The target is a RelE/ParE family toxin of a type II toxin-antitoxin system from Myxococcota: MKRTLRVLPDAEAELQSAAMWYEEKRRGLGIEFVAVVDRAFQSVLENPEACPVWRPDRPYRKRLLKRFPYVVFFSVDAATVEIVAVAHAKRRPGYWLDRRR

The starting binder was a nanobody, numbered here sequentially along its chain: EVQLVESGGGLVQPGGSLRLSCAASGRFFSIYNMGWFRQAPGKGRELVASINAGDGSTYYPDSVEGRFTISRDNAKRMVYLQMNSLRAEDTAVYYCAATLLSITEDDYDYWGQGTQVTVSS

The two are predicted to dock like this:
């Protein structure tokens, strides 16, 4: 059964801000960043359980991005993969935990 | 990757109105700033309306201000251009385009194939 993908508004805002920041640094780099994120989202949708659990006591998994210092954090149930953060690797671990669905 | 397809062009008399539509595909439509450009024969491509992905703020050059209105519907992945009080000089191929950069930028990253608008008496 195919799951749906839901991206939380705060995670979407993070994606947009990072993409714009990279594109401002070099034309085309933001486009490359979005492509890497898209491939990561597709990979998570196809096999979410292949991604490591973030912490044993929390229902979140992580996917590191290729080429960029970002991590995708998500939760998964039978129907949905929910992207809760597109986080720069240097941000405080778990800063996104209080986000509303 | 964003794919854009315009529709709604046609022949209209001066003073008339048309509404152009742009259907977008791709997972990340909502993060792109969107714009409408036009190109008349023998002329360069010019931006005629743009809309910010975040706050929805818009930009119009003086030549169309007050006559053209851009809007977007992220849920339906649509961008619209309402064109009123059309003039012969508005005759052009109109393109929908998407960018990660400022809405006043004149070189966007993704482009549709265009729809012809002809204003003729």
């Amino acid at each position: 059964m195919k799951r749906t993908l839901r991206v939380l508004p705060d995670a979407e805002a993070e994606l947009q801000s990072a993409a714009m920041w990279y594109e401002e640094k070099r034309r085309g780099l933001g486009i490359e960043f979005v492509a890497v994120v898209d491939r990561a989202f597709q990979s998570v949708l196809e096999n979410p359980e292949a991604c490591p659990v973030w912490r044993p006591d929390r229902p979140y998994r992580k996917r590191l991005l290729k080429r960029f210092p970002y991590v995708v954090f998500f939760s998964v149930d039978a129907a949905t993969v929910e992207i809760v953060a597109v986080a720069h690797a240097k941000r405080r671990p778990g800063y996104w935990l209080d986000r509303r669905r | 990757e964003v794919q854009l397809v315009e529709s709604g062009g046609g022949l209209v008399q001066p003073g008339g109105s048309l509404r152009l539509s742009c259907a977008a595909s791709g997972r990340f439509f909502s993060i792109y700033n969107m714009g409408w450009f036009r190109q008349a024969p023998g002329k360069g491509r010019e931006l005629v309306a743009s809309i910010n992905a975040g706050d929805g703020s818009t930009y119009y050059p003086d030549s169309v201000e007050g006559r053209f209105t851009i809007s977007r519907d992220n849920a339906k992945r649509m961008v619209y251009l309402q064109m009123n009080s059309l003039r012969a000089e508005d005759t052009a191929v109109y393109y929908c385009a998407a960018t990660l950069l400022s809405i006043t930028e004149d070189d966007y990253d993704y482009w549709g194939q265009g729809t012809q608008v002809t204003v003729s008496s």

The site was mostly helical. Target Leu15, Ala19, Ile31, Val34, Val37 and Phe41 offered nonpolar surface, bordered by Glu12, Glu23, Glu24, Asp38 and a loop arginine, Arg27. The nanobody met it with CDR1 and CDR3. All structures and binding outcomes here were computed, and none is an experimental finding.

The first design was G54F/Y108H. Binder Gly54 in CDR2 only grazed target Gln16, and Tyr108 in CDR3 grazed target Arg27. Predicted binding was about the same, so the start remained the running best. Both new rings stayed peripheral, and two other CDR3 contacts with target Arg27 disappeared.

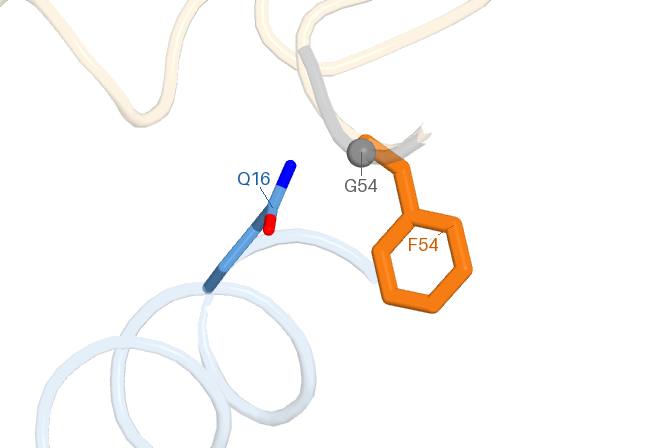
G54F beside target Gln16, with the old side chain gray, the new one orange and target residues blue. Only one of the repeated predictions is pictured each time, with dashes for its possible hydrogen bonds; only those that persist from model to model count as bonds in the text.

I31K changed the CDR1 isoleucine that rested against target Gln16 and Val34. It was predicted to bind far more weakly. No reliable pose emerged, perhaps because a charged amine is costly to bury against nonpolar surface.

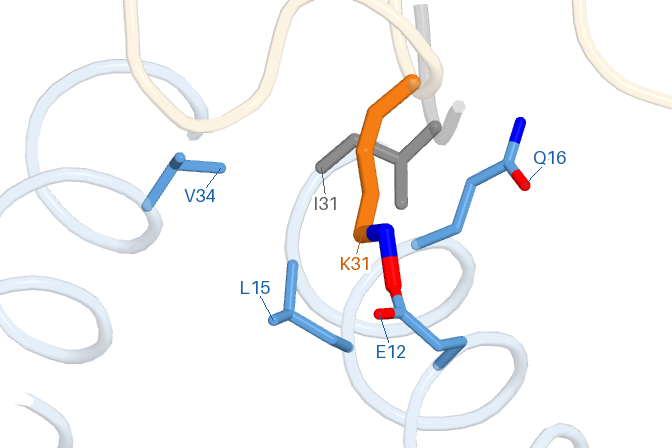
I31K with target Glu12, Leu15, Gln16 and Val34.

I31S put serine in the same spot against target Gln16 and Val34. This design also badly underperformed in silico, with its placement uncertain. Since a small neutral residue fared like a long charged one, the common problem was probably the loss of hydrophobic bulk.

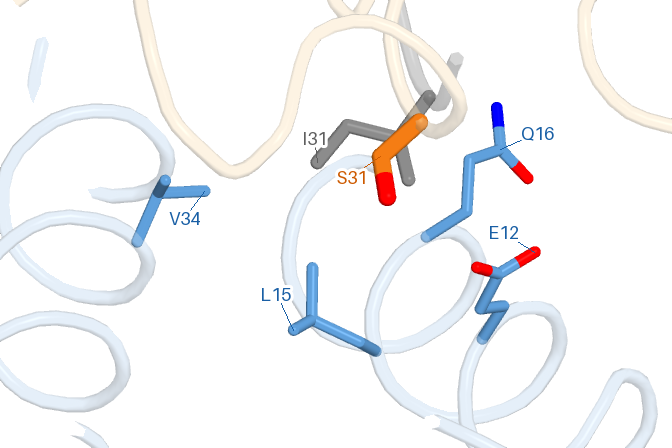
I31S with target Glu12, Leu15, Gln16 and Val34.

E105S replaced a CDR3 glutamate that just brushed target Arg27. The modelled interaction got stronger, making this the running best. Ser105 had no lasting target contact, binder Arg27 left target Phe41, and binder Asp107 lost its backbone hydrogen bond to target Arg27. The contacts don't explain the gain, though shedding negative charge near an acidic surface may have helped.

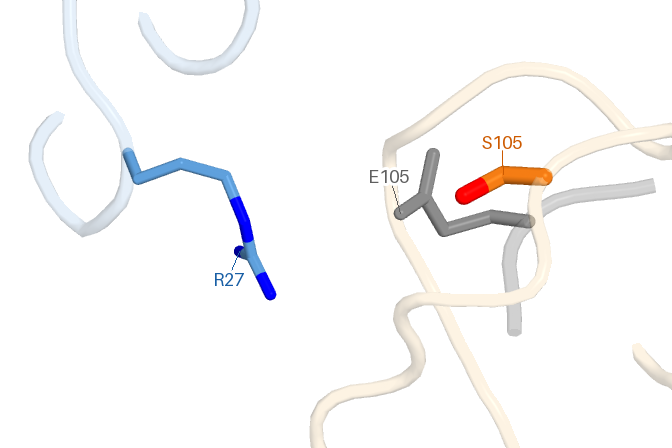
E105S near target Arg27.

R27Y changed the CDR1 arginine that lay against target Leu5, formed a salt bridge with Asp38 and hydrogen-bonded to Gln42. Predicted binding was weaker, and the change was dropped. Tyrosine only skimmed Asp38 and Gln42, and being neutral it could not replace the charge pair.

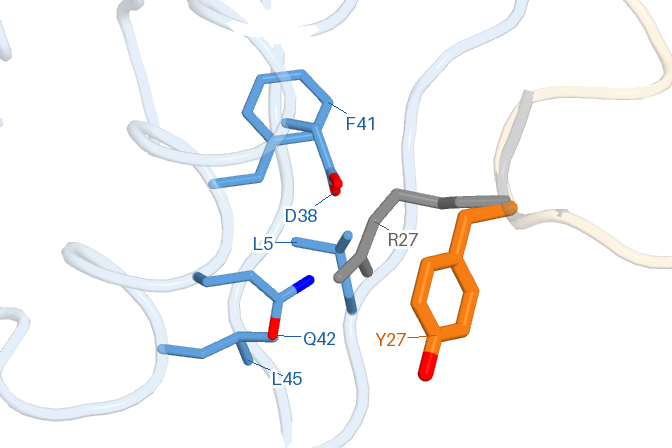
R27Y with target Leu5, Asp38, Phe41 and Gln42.

In M34V/D109N, binder Met34 in CDR1 had no steady contact. Asp109 in CDR3 touched target Ile31 and paired with target Arg27, but also sat near the like-charged Glu23. The design was predicted to bind better and became the running best. Asn109 gave up the salt bridge, kept the Ile31 contact and hydrogen-bonded to Glu23, while binder Val34 stayed off the target. Turning repulsion into a hydrogen bond is a plausible explanation, although neither change was tried alone.

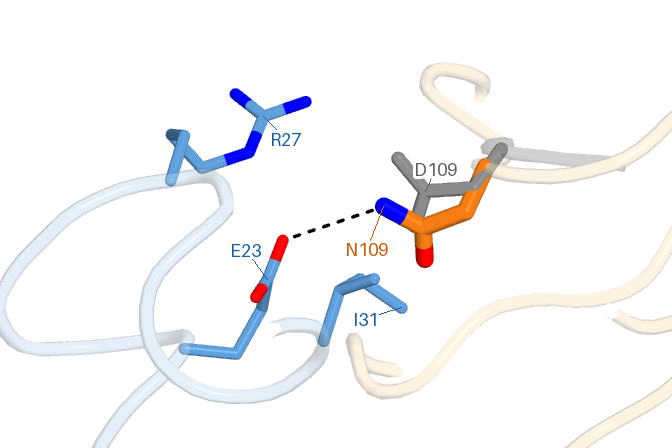
D109N with target Glu23, Arg27 and Ile31.

F28I/Y110A changed CDR1's Phe28, nestled among target Leu15, Val34, Val37, Asp38 and Phe41, and CDR3's Tyr110, which leaned on target Ile31. Predicted binding hardly moved, and the running best stood. Ile28 reached the same residues, whereas Ala110 lost contact. Apparently neither aromatic ring was essential.

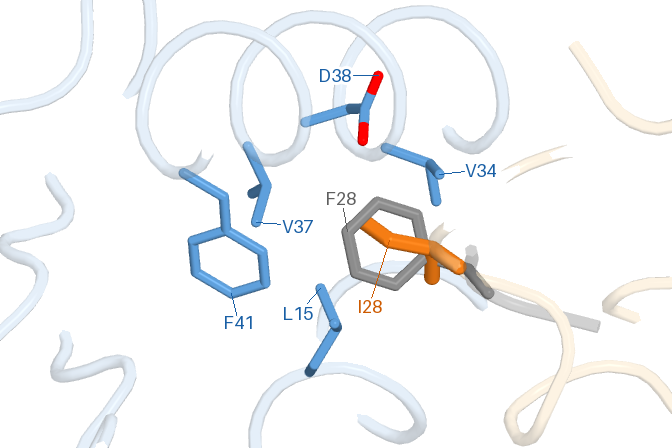
F28I among target Leu15, Val34, Val37, Asp38 and Phe41.

N33Y/D107N altered a CDR1 asparagine at the edge of target Met20 and the CDR3 aspartate salt-bridged to target Arg27. The modelled interaction got much weaker. The nanobody adopted a different pose, with Tyr33 off the target and Asn107 grazing target Leu5. Losing the charge pair may have unseated CDR3, but the added bulk at 33 could also have mattered.

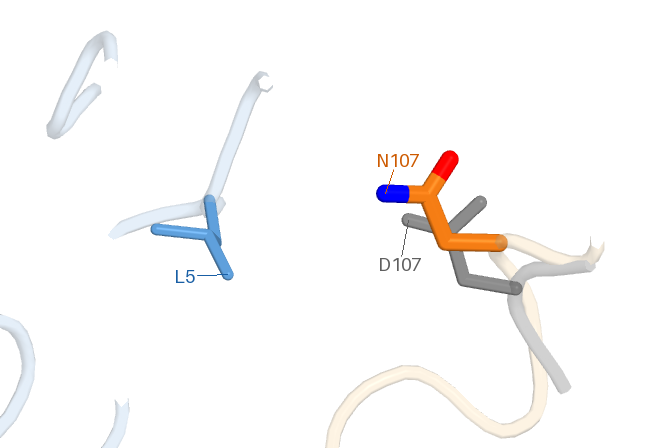
D107N near target Leu5, with the old binder laid onto the new pose.

V34M/S105E/D107N/N109Q restored two starting residues at binder positions with no steady contact. It also replaced Asp107, the partner of target Arg27, and Asn109, which touched target Glu23 and Ile31. It was predicted to bind far worse. The pose shifted, none of the four new residues held a contact, and binder Phe28 lost target Val37. This again suggested a role for Asp107, without isolating it.

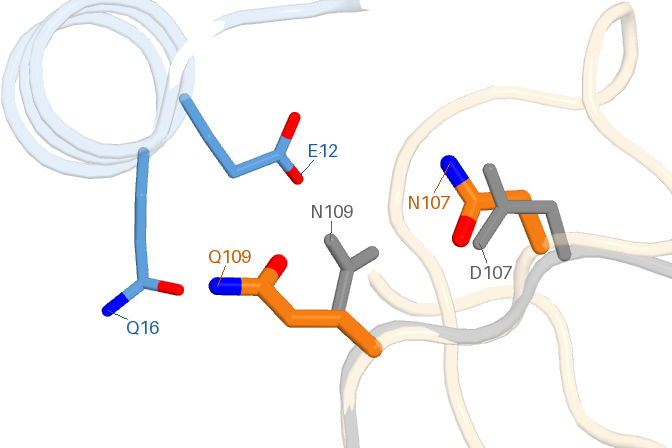
N109Q and D107N with target Glu12 and Gln16, the old binder laid onto the new pose.

N52D changed a CDR2 asparagine that did not engage the target. Predicted binding was essentially unchanged, and the design was not kept. The aspartate made no contact either, so its charge was probably too remote to matter.

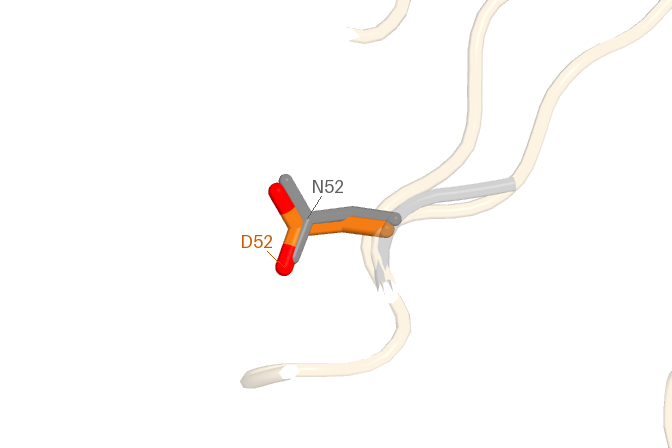
N52D, with no target residue close enough to draw.

S30N/A53T/L100F/L101I spanned all three binder loops. Ser30 hydrogen-bonded to target Glu12, and Ala53 brushed Gln16. Leu100 lay against target Ala19, Met20, Glu23, Gly30 and Ile31, and Leu101 against Glu23, Glu24 and Arg27. The design underperformed in silico by a wide margin. It had no dependable pose, so the loss could not be traced to any one change.

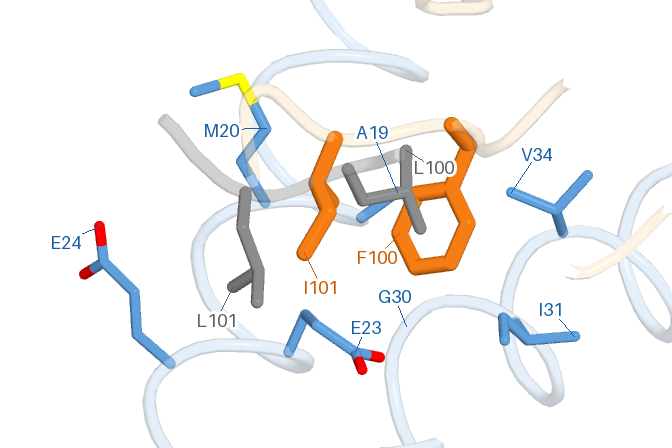
L100F and L101I with target Ala19, Met20, Glu23, Glu24, Gly30 and Ile31.

N33S/D55G/I103P/Y108W also spanned the three loops, where Asn33 grazed target Met20 and the other three had no steady contact. It outperformed the running best in silico and took its place. None of the new residues engaged the target, but binder Leu100 gained target Val34 while Leu101 lost target Arg27. The benefit may have come indirectly from loop shape or the removal of another acid, and no single change can take the credit.

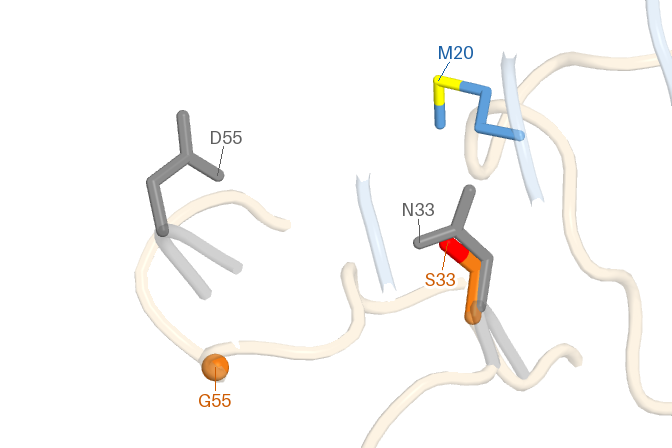
N33S and D55G near target Met20.

L100Y/D107E enlarged two CDR3 residues: Leu100, now against target Ala19, Glu23, Gly30, Ile31 and Val34, and Asp107, paired with target Arg27. Predicted binding was much weaker, and the pose was unresolved. Glutamate preserved the charge, so its extra length or the tyrosine's bulk may have spoiled the fit.

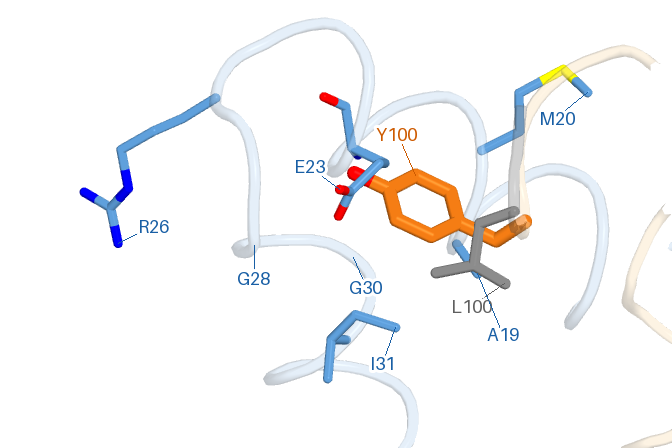
L100Y near target Ala19, Glu23, Gly30 and Ile31, the variant laid onto the earlier design's pose.

Y32H/L100H put histidine in place of CDR1's Tyr32, which touched target Ile31, and of Leu100 in its patch around target Ala19 and Gly30. It was predicted to bind far more weakly. No trustworthy pose was found, though polar rings would likely suit this greasy surface poorly.

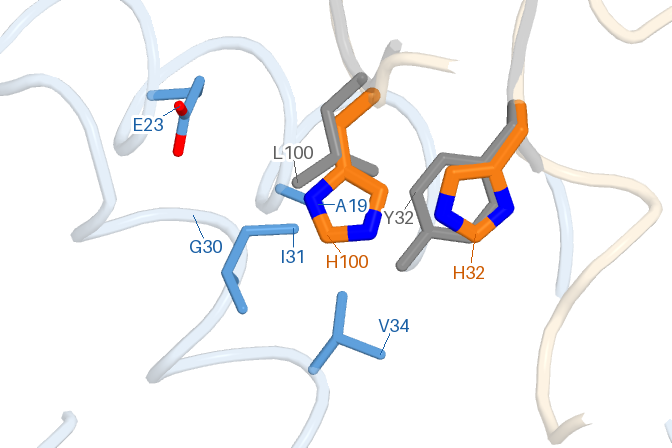
L100H and Y32H with target Ala19, Glu23, Gly30, Ile31 and Val34, the variant laid onto the earlier design's pose.

L100F changed only the leucine between target Ala19, Glu23, Gly30, Ile31 and Val34. The modelled interaction got far weaker. Phenylalanine kept these neighbours except Glu23, and binder Ile31 gained a contact with target Glu12 and a backbone hydrogen bond to Gln16. Those contacts don't account for so large a loss. Hydrophobicity alone seemed insufficient, and a rigid ring probably fitted less well than leucine's branch.

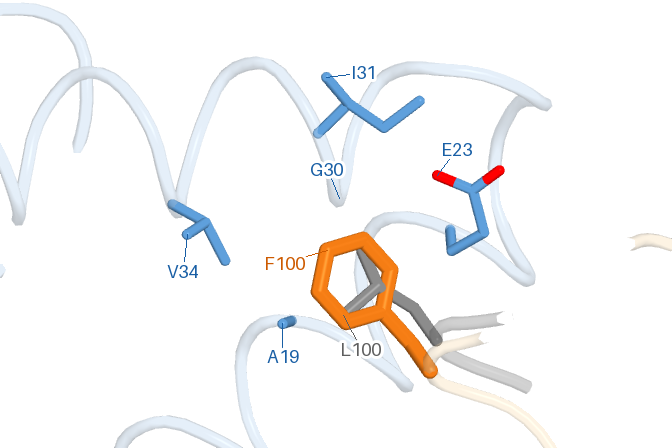
L100F with target Ala19, Glu23, Gly30, Ile31 and Val34.

F28R/S30D changed the CDR1 phenylalanine in the target's Leu15, Val34, Val37 and Phe41 patch, and the serine bonded to target Glu12. The design was predicted to bind much worse, and it could not be placed with confidence. Arginine may have been unwelcome among nonpolar residues, and aspartate may have repelled Glu12.

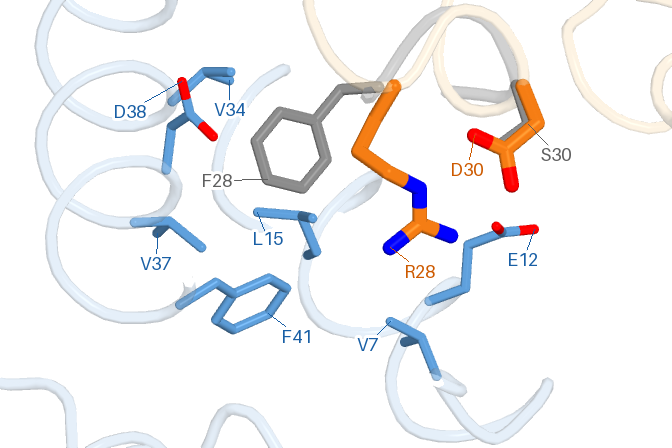
F28R and S30D with target Glu12, Leu15, Val34, Val37, Asp38 and Phe41, the variant laid onto the earlier design's pose.

F28R/Y110V replaced that same phenylalanine along with the tyrosine on target Ile31. It sharply underperformed in silico. Arg28 formed a salt bridge with target Asp38 but lost Leu15 and Val37. Binder Arg27 lost target Leu5 and its hydrogen bond to Gln42, and Val110 made no contact. Since alanine at 110 had been tolerated, Arg28 was the likelier cause, its new charge pair apparently a poor trade for nonpolar packing.

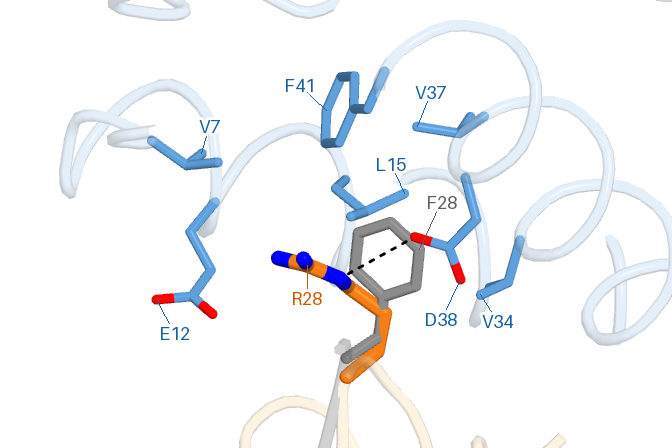
F28R with target Leu15, Val34, Val37, Asp38 and Phe41.

L100R introduced arginine where the binder's leucine touched target Ala19, Glu23, Gly30, Ile31 and Val34. Predicted binding was far weaker, with no settled pose. Despite the nearby Glu23, a long charged chain probably fitted this mostly nonpolar spot badly.

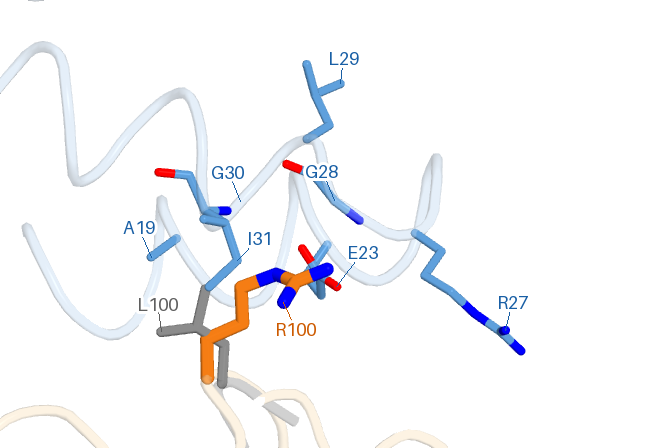
L100R near target Ala19, Glu23, Arg27, Gly30 and Ile31, the variant laid onto the earlier design's pose.

R27P/I31Q changed binder Arg27, which engaged target Leu5, Asp38 and Gln42, and binder Ile31, by then against target Leu15 and Gln16. The modelled interaction got much weaker. Pro27 merely touched Asp38, and binder Ser30 lost its bond to target Glu12. Gln31 kept both neighbours and hydrogen-bonded to Gln16's backbone, which apparently could not offset the lost salt bridge and reduced hydrophobicity.

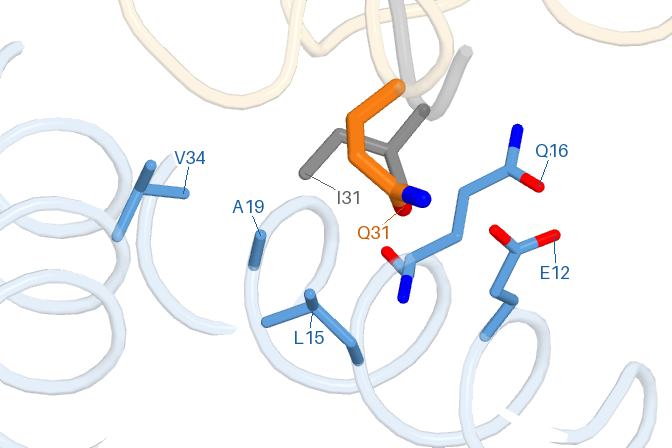
I31Q with target Glu12, Leu15, Gln16, Ala19 and Val34.

The best design overall carried N33S/M34V/D55G/I103P/E105S/Y108W/D109N. It was predicted to bind far better than the start, with a confidently modelled interface: EVQLVESGGGLVQPGGSLRLSCAASGRFFSIYSVGWFRQAPGKGRELVASINAGGGSTYYPDSVEGRFTISRDNAKRMVYLQMNSLRAEDTAVYYCAATLLSPTSDDWNYWGQGTQVTVSS

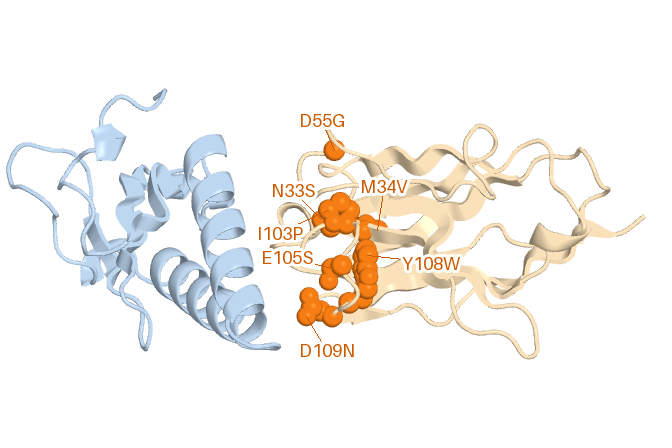
The final complex, with the target pale blue, the binder pale orange and side chains that differ from the start as orange spheres.

For this target, the predictions favor a nonpolar core at three binder positions: phenylalanine or isoleucine at 28 against target Leu15, Val34, Val37 and Phe41; isoleucine at 31 against target Leu15 and Gln16; and leucine at 100 against target Ala19, Gly30 and Ile31. Around that core, they favor binder Arg27 facing target Asp38 and, less certainly, Ser30 facing Glu12, Asp107 facing target Arg27, and a neutral Asn109 facing Glu23. Binder positions 52, 54, 108 and 110 looked more forgiving. The predictions argue against polar or charged residues in the core, a ring at 100, removing either remaining salt bridge, and placing an acid beside the target's glutamates.